# Mutating a nanobody against ribosomal protein eL18

Target, large ribosomal subunit protein eL18: MPPNPTGPTNVELRMLIRFLRRAANEYKAAIWDYVADLLEKPTRRRVEVNVGKINRLVNDGDVVVVPGKVLGYGVLSKRVTIAAWSFSRGALDAIKKAGAEAITIPELVRRNNKGSNVKIII

Starting nanobody (VHH): EVQLVESGGGLVQPGGSLRLSCAASGFDLDDYAMYWVRQAPGKGLEWVSEIIAFLDYWKYADSVEGRFTISRDNAKNTLYLQMNSLRPEDTAVYYCAKGDIDKPPDPDDFDSRGQGTLVTVSS

The two are predicted to dock like this:
């Protein structure tokens, strides 16, 4: 079967990708184009990151973007702000327990238009 | 058919509050970038606020940040602008407008907007 030539079929994801393309252009911030590129991949190739990996790669107070889904395996002990397309229930529980913050990607763009000091975790 | 109908304008004293409404028909406002723009007497259009409700995203012009709040009621397909701490420089005709998610707000590039509602802030 050939890959899906039209990109994501999920309306919510398509709208997010369109918004990120606009944000990249509006704010001259290539990070949002890069995040959009990763989100545009077919479902089986999309980013999925466990909280344990995030914990390993960040310091307290860091802000990260996962251009995909955050999963709950492992331990999160750092107080980090995590933006992602989606979070599993286990991920949300782990983030809450750590005193960390889960936000949407549009909220991250609103808070930090240029994406300065945002870590991208794949 | 796309229609936008603004209401809620009026005369208010400085420091007062006013809530504007924009009833939308012919489309689901959650699917589009929605805007408030204003035109002060003798001036061009000025962007005021944006909401992309489906993405839970909103933004304000620096001149109104902290005083104005954009919101919507999905059941009524209605956009709101809550205006607090009003100043004489807020005097304008206020329009709601429908835009595209793909483009940043541009007051000169809106294809669909209503007739406007006059807000006068005067002592």
């Amino acid at each position: 079967m050939p890959p899906n030539p039209t990109g994501p079929t999920n309306v919510e994801l398509r709208m997010l990708i369109r918004f990120l393309r606009r944000a990249a252009n509006e704010y001259k911030a290539a990070i949002w184009d890069y995040v959009a590129d990763l989100l545009e991949k077919p479902t089986r190739r999309r980013v999925e990151v466990n909280v344990g990996k995030i914990n390993r790669l960040v310091n307290d107070g860091d802000v990260v973007v996962v251009p995909g889904k955050v999963l709950g395996y492992g331990v999160l002990s750092k107080r980090v702000t995590i933006a992602a397309w989606s979070f599993s229930r286990g991920a949300l529980d782990a983030i809450k327990k750590a005193g960390a913050e889960a936000i949407t990607i549009p909220e991250l763009v609103r808070r930090n238009n240029k994406g300065s000091n945002v870590k991208i975790i794949i | 058919e796309v229609q936008l109908v603004e209401s809620g304008g009026g005369l208010v004293q400085p420091g007062g509050s006013l809530r504007l409404s924009c009833a939308a028909s012919g489309f689901d406002l959650d699917d589009y970038a929605m805007y408030w723009v204003r035109q002060a007497p003798g001036k061009g259009l000025e962007w005021v606020s944006e909401i992309i409700a489906f993405l839970d995203y909103w933004k304000y012009a620096d001149s109104v940040e902290g005083r104005f709040t954009i919101s919507r009621d999905n059941a009524k397909n209605t956009l709101y602008l809550q205006m607090n701490s009003l100043r004489p420089e807020d005097t304008a005709v206020y329009y709601c407008a429908k835009g595209d998610i793909d483009k940043p707000p541009d007051p000169d590039d809106f294809d669909s907007r209503g007739q406007g509602t006059l807000v006068t802030v005067s002592s």

The site was largely helical. Target Val11, Met15, Leu16, Phe19 and Pro106 formed a hydrophobic patch, bordered by Glu12, Arg18, Arg22, Glu26, Tyr27 and Arg110. The nanobody approached it mainly through its CDR2 and CDR3 loops. Numbering is sequential along each chain.

All structures, and all judgments of whether a mutation helped, harmed or preserved binding, were computed rather than measured. Each mutant was made from and compared with the reference, the best design up to that point.

## Glu50Trp

Glu50Trp was predicted to be severely damaging. The CDR2 glutamate had formed a salt bridge with target Arg22, and the mutant could not be placed reliably on the target. Lost charge, added bulk or both may have been responsible.

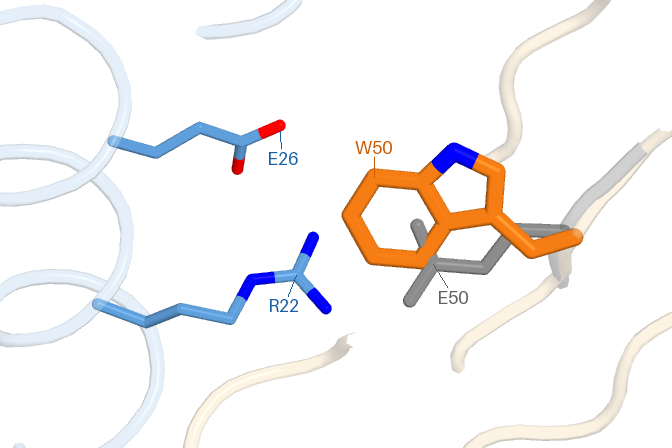
Glu50Trp laid onto the reference pose, with the old side chain gray, the new one orange, and target Arg22 and Glu26 blue. Here and below, any dashes link polar atoms that lie close in one sampled model; the discussion ignores those that don't recur across predictions.

## Tyr57Met

Tyr57Met scored far below the reference. The CDR2 tyrosine had rested against target Phe19, Pro106 and Arg110, whereas methionine gave no dependable model of the complex. A flexible chain probably replaced the broad ring poorly.

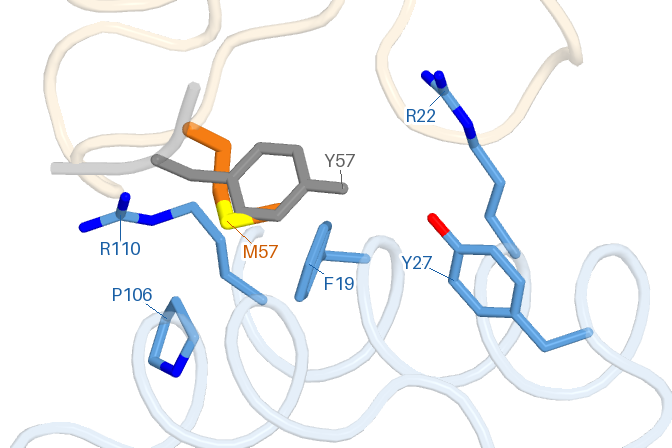
Tyr57Met beside target Phe19, Pro106 and Arg110.

## Leu55Trp

Leu55Trp was predicted to be highly damaging. This CDR2 leucine had nestled among target Met15, Leu16, Phe19 and Pro106. The mutant's position was uncertain, but an indole may have been too large for that space.

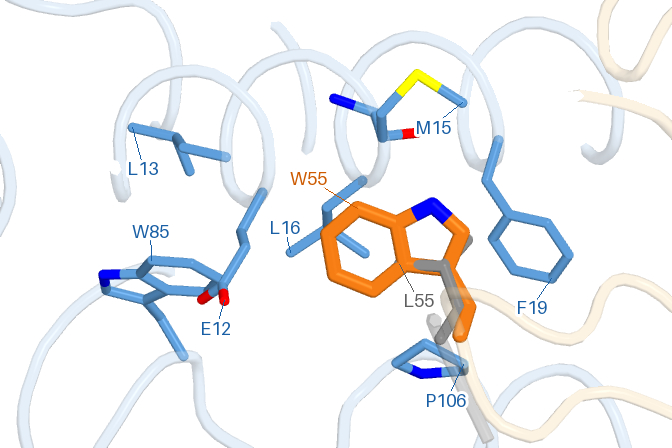
Leu55Trp among target Met15, Leu16, Phe19 and Pro106.

## Asp31Met

Asp31Met was predicted to be advantageous and became the reference. The CDR1 aspartate had only grazed target Met15, while methionine packed against it. A nonpolar side chain plausibly suited this hydrophobic surface better than a carboxylate.

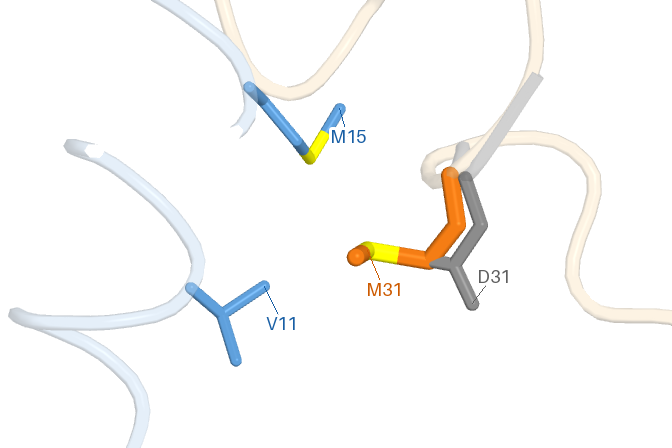
Asp31Met near target Val11 and Met15.

## Ile52Trp, Tyr57Trp and Lys103Trp

Together, Ile52Trp, Tyr57Trp and Lys103Trp scored far below the reference. In CDR2, Trp52 kept target Phe19 and added Met15, while Trp57 kept Phe19 and Arg110 but lost Pro106. In CDR3, position 103 lost its backbone hydrogen bond to target Arg22.

Binder Asp56 gained a backbone hydrogen bond to target Arg110, but binder Met31, Asp100 and Ile101 parted from target Met15, Arg18 and Phe19, respectively. The combined bulk may have disturbed the fit, though no single mutation could be blamed.

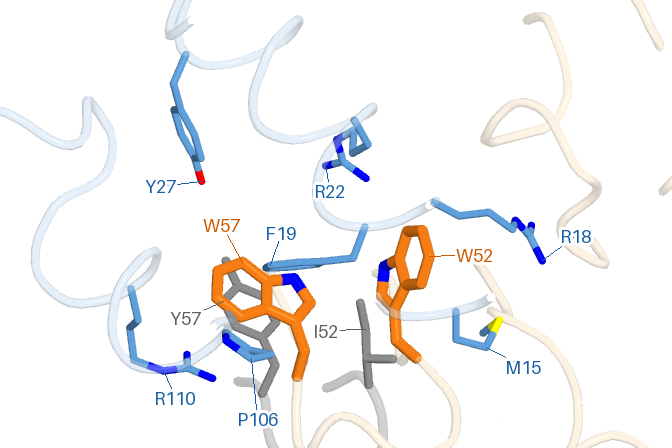
Ile52Trp and Tyr57Trp with target Met15, Phe19, Pro106 and Arg110.

## Phe54Ile

Phe54Ile scored above the reference and was carried forward. The CDR2 phenylalanine had touched target Val11, Glu12 and Met15. Isoleucine kept the latter two, binder Met31 picked up Val11, and binder Lys59 lost its salt bridge to target Glu26. The smaller side chain may have let its neighbors settle better, but the contacts offered no clear explanation.

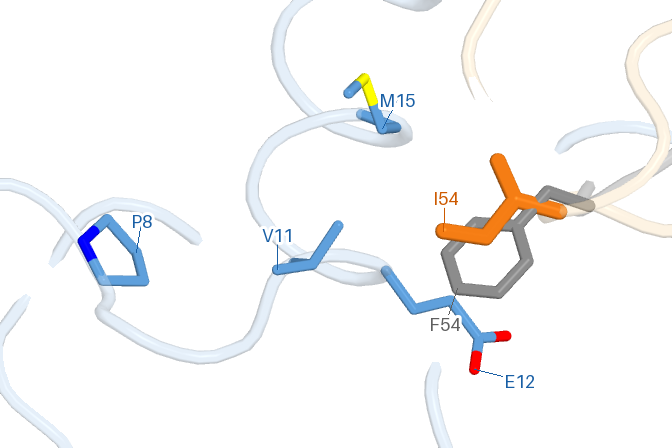
Phe54Ile beside target Val11, Glu12 and Met15.

## Ile101Arg

The prediction for Ile101Arg was severe damage. The CDR3 isoleucine had lain against target Met15, Arg18 and Phe19, and no convincing complex emerged for the mutant. A positive charge probably suited neither the hydrophobic surface nor the target's adjacent arginine.

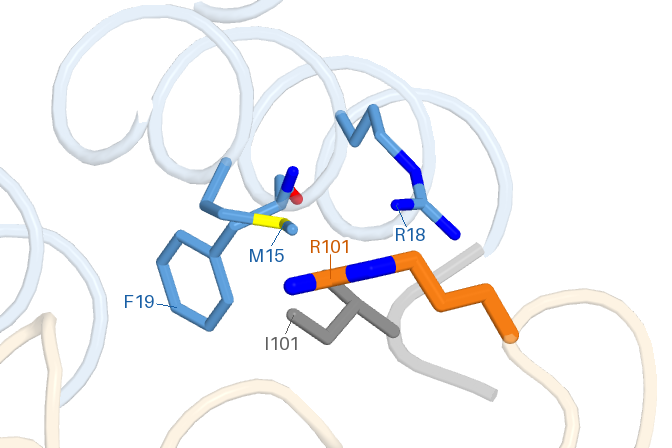
Ile101Arg laid onto the reference pose, with target Met15, Arg18 and Phe19.

## Asp102Gly

Asp102Gly fell far below the reference. The aspartate had both packed against target Arg18 and paired with its charge. With glycine, the binding mode was unresolved, perhaps because the salt bridge was gone or CDR3 had become more flexible.

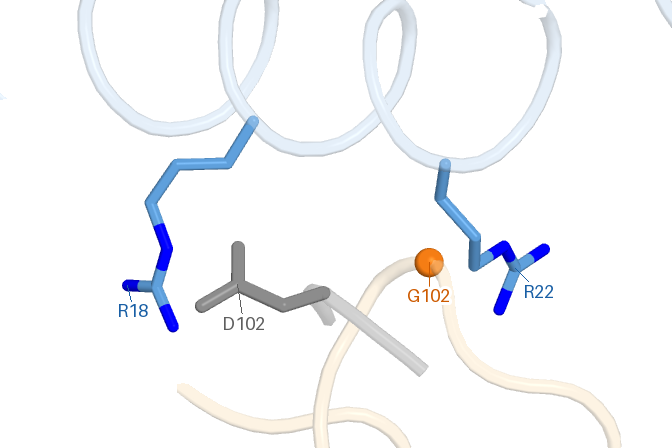
Asp102Gly laid onto the reference pose, with target Arg18 and Arg22.

## Glu50Asp, Lys103Ile and Pro104Asp

Combining Glu50Asp, Lys103Ile and Pro104Asp was predicted to be very damaging. The original residues had all engaged target Arg22, through a salt bridge, a backbone hydrogen bond and packing, respectively. The mutant had no trustworthy placement. Aspartate's shorter reach at 50 or the loss of proline's rigidity could have mattered, but the effects were inseparable.

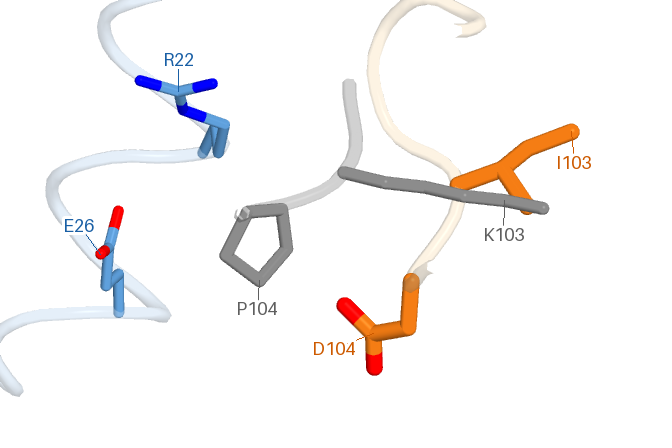
Lys103Ile and Pro104Asp laid onto the reference pose, with target Arg22 and Glu26.

## Glu50Lys

Glu50Lys scored below the reference. The salt bridge to target Arg22 disappeared, and the nanobody sat differently, with Lys50 just brushing target Glu12. Repulsion from Arg22 may have disfavored the original arrangement. Like the tryptophan mutant, this suggested that position 50 benefited from negative charge.

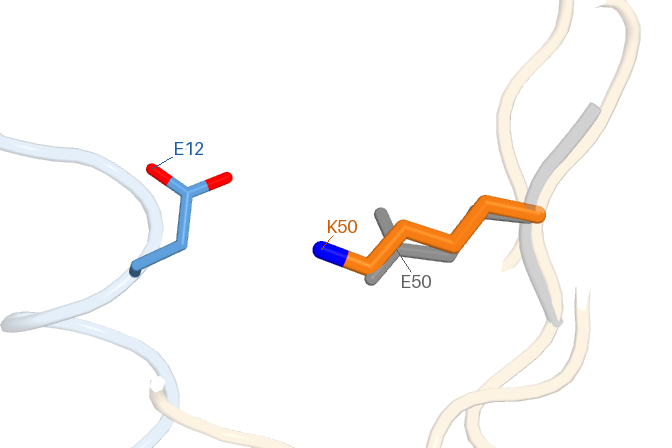
Glu50Lys near target Glu12, with the reference nanobody laid onto the new pose.

## Asp28Ser, Asp30Asn and Met31Leu

The CDR1 mutations Asp28Ser, Asp30Asn and Met31Leu were jointly predicted to be advantageous, and all were kept. Positions 28 and 30 made no lasting target contact before or after. Met31 had leaned on target Val11, whereas Leu31 met Met15, and binder Leu55 regained contact with target Pro106. Better packing or reduced negative charge may have helped, but neither was isolated.

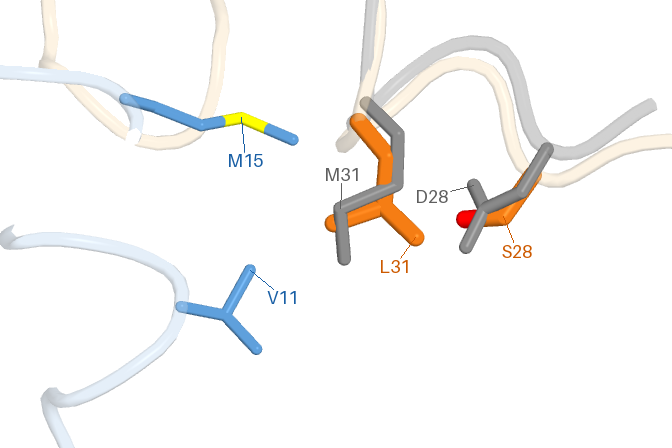
Met31Leu and Asp28Ser with target Val11 and Met15.

## Leu55Phe

Leu55Phe was predicted to be damaging. Phenylalanine retained the contacts with target Met15, Leu16, Phe19 and Pro106. However, binder Ile54 lost target Val11, and binder Lys59 approached the similarly charged target Arg22. Taken with Leu55Trp, this suggested that aromatic bulk here upset the surrounding fit.

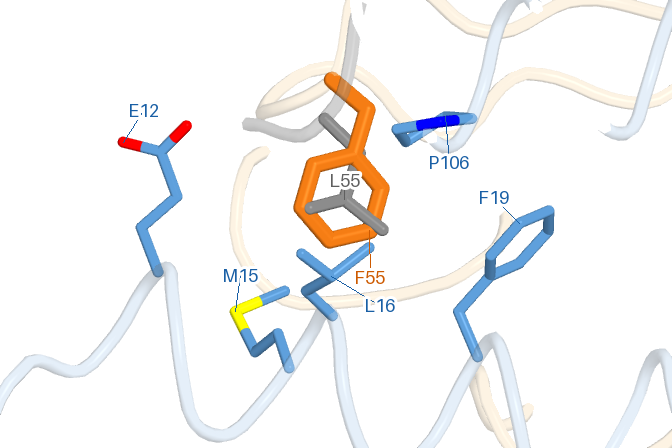
Leu55Phe among target Met15, Leu16, Phe19 and Pro106.

## Tyr57Gln

Tyr57Gln scored far below the reference. Without the ring that had spanned target Phe19, Pro106 and Arg110, the nanobody's orientation was poorly defined. Both polar glutamine and nonpolar methionine had now fared badly, suggesting that tyrosine's shape mattered.

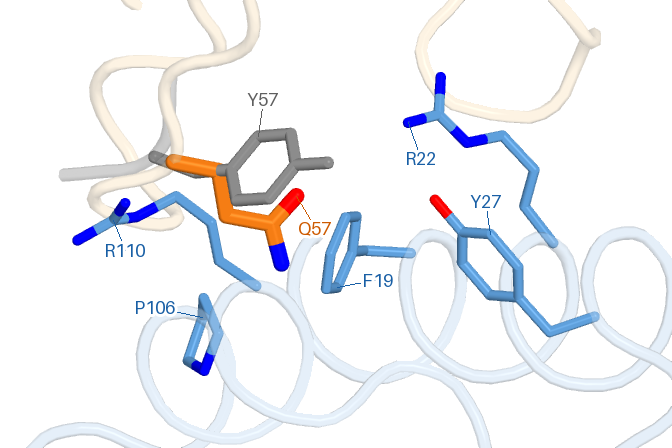
Tyr57Gln laid onto the reference pose, with target Phe19, Pro106 and Arg110.

## Lys103Tyr

Lys103Tyr was predicted to be neutral and was not adopted. The backbone hydrogen bond to target Arg22 survived, presumably because it did not require the lysine side chain.

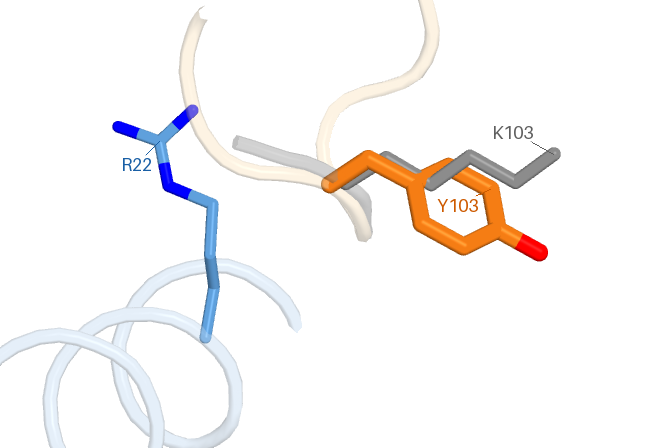
Lys103Tyr beside target Arg22.

## Asp109Tyr

Asp109Tyr scored about level with the reference, which stayed unchanged. Neither residue at this CDR3 position consistently reached the target. Binder Tyr35 gained a hydrogen bond to target Arg22, and binder Pro105 settled against Arg22 and Glu26. Meanwhile, binder Lys103 and Pro104 lost their interactions with Arg22, and binder Asp100 lost its salt bridge to target Arg18. These shifts may have canceled out.

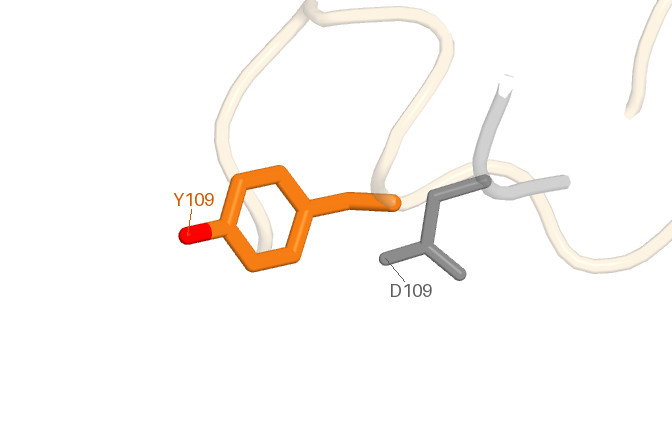
Asp109Tyr, with no target residue close enough to be drawn.

## Ile54Ala, Tyr57Asn and Pro105Leu

The mutant carrying Ile54Ala, Tyr57Asn and Pro105Leu scored far below the reference and yielded no reliable complex. Ile54 had covered target Val11, Glu12 and Met15, and Tyr57 had covered Phe19, Pro106 and Arg110, while Pro105 in CDR3 had scarcely reached target Arg22. Lost CDR2 packing would fit the earlier results at 57, although the individual contributions remained unknown.

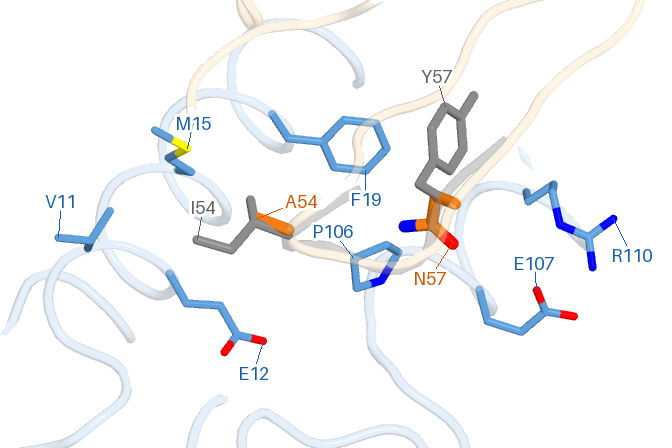
Ile54Ala and Tyr57Asn laid onto the reference pose, with target Val11, Glu12, Met15, Phe19, Pro106 and Arg110.

## The final design: Asp28Ser, Asp30Asn, Asp31Leu and Phe54Ile

The best design scored far above the starting nanobody, and its interface was predicted with moderate confidence.

Final sequence: EVQLVESGGGLVQPGGSLRLSCAASGFSLNLYAMYWVRQAPGKGLEWVSEIIAILDYWKYADSVEGRFTISRDNAKNTLYLQMNSLRPEDTAVYYCAKGDIDKPPDPDDFDSRGQGTLVTVSS

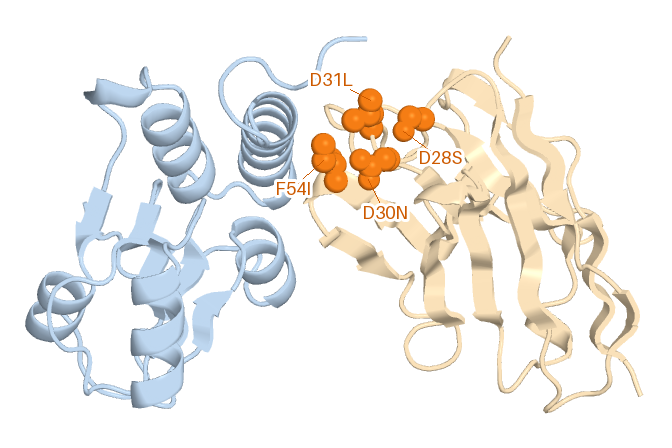
The final complex, with the target pale blue, the nanobody pale orange and side chains that differ from the start as orange spheres.

## What eL18 wants from a binder

The predictions favored closely fitted hydrophobic side chains over the patch around target Met15 and Phe19: leucine at binder position 55, tyrosine at 57 and isoleucine at 101. Toward target Val11, they preferred a nonpolar residue at binder position 31 and isoleucine over phenylalanine at 54.

They also favored acidic partners for the bordering arginines, with binder Glu50 facing target Arg22 and binder Asp102 facing target Arg18. Binder position 103, which bonded through the backbone, and position 109, which lay off the interface, each accepted tyrosine without gain.

The predictions argued against aromatic bulk at 55, losing the ring at 57, positive charge at 50 or 101, removing the acid at 50 or 102, and adding several tryptophans to the interface at once.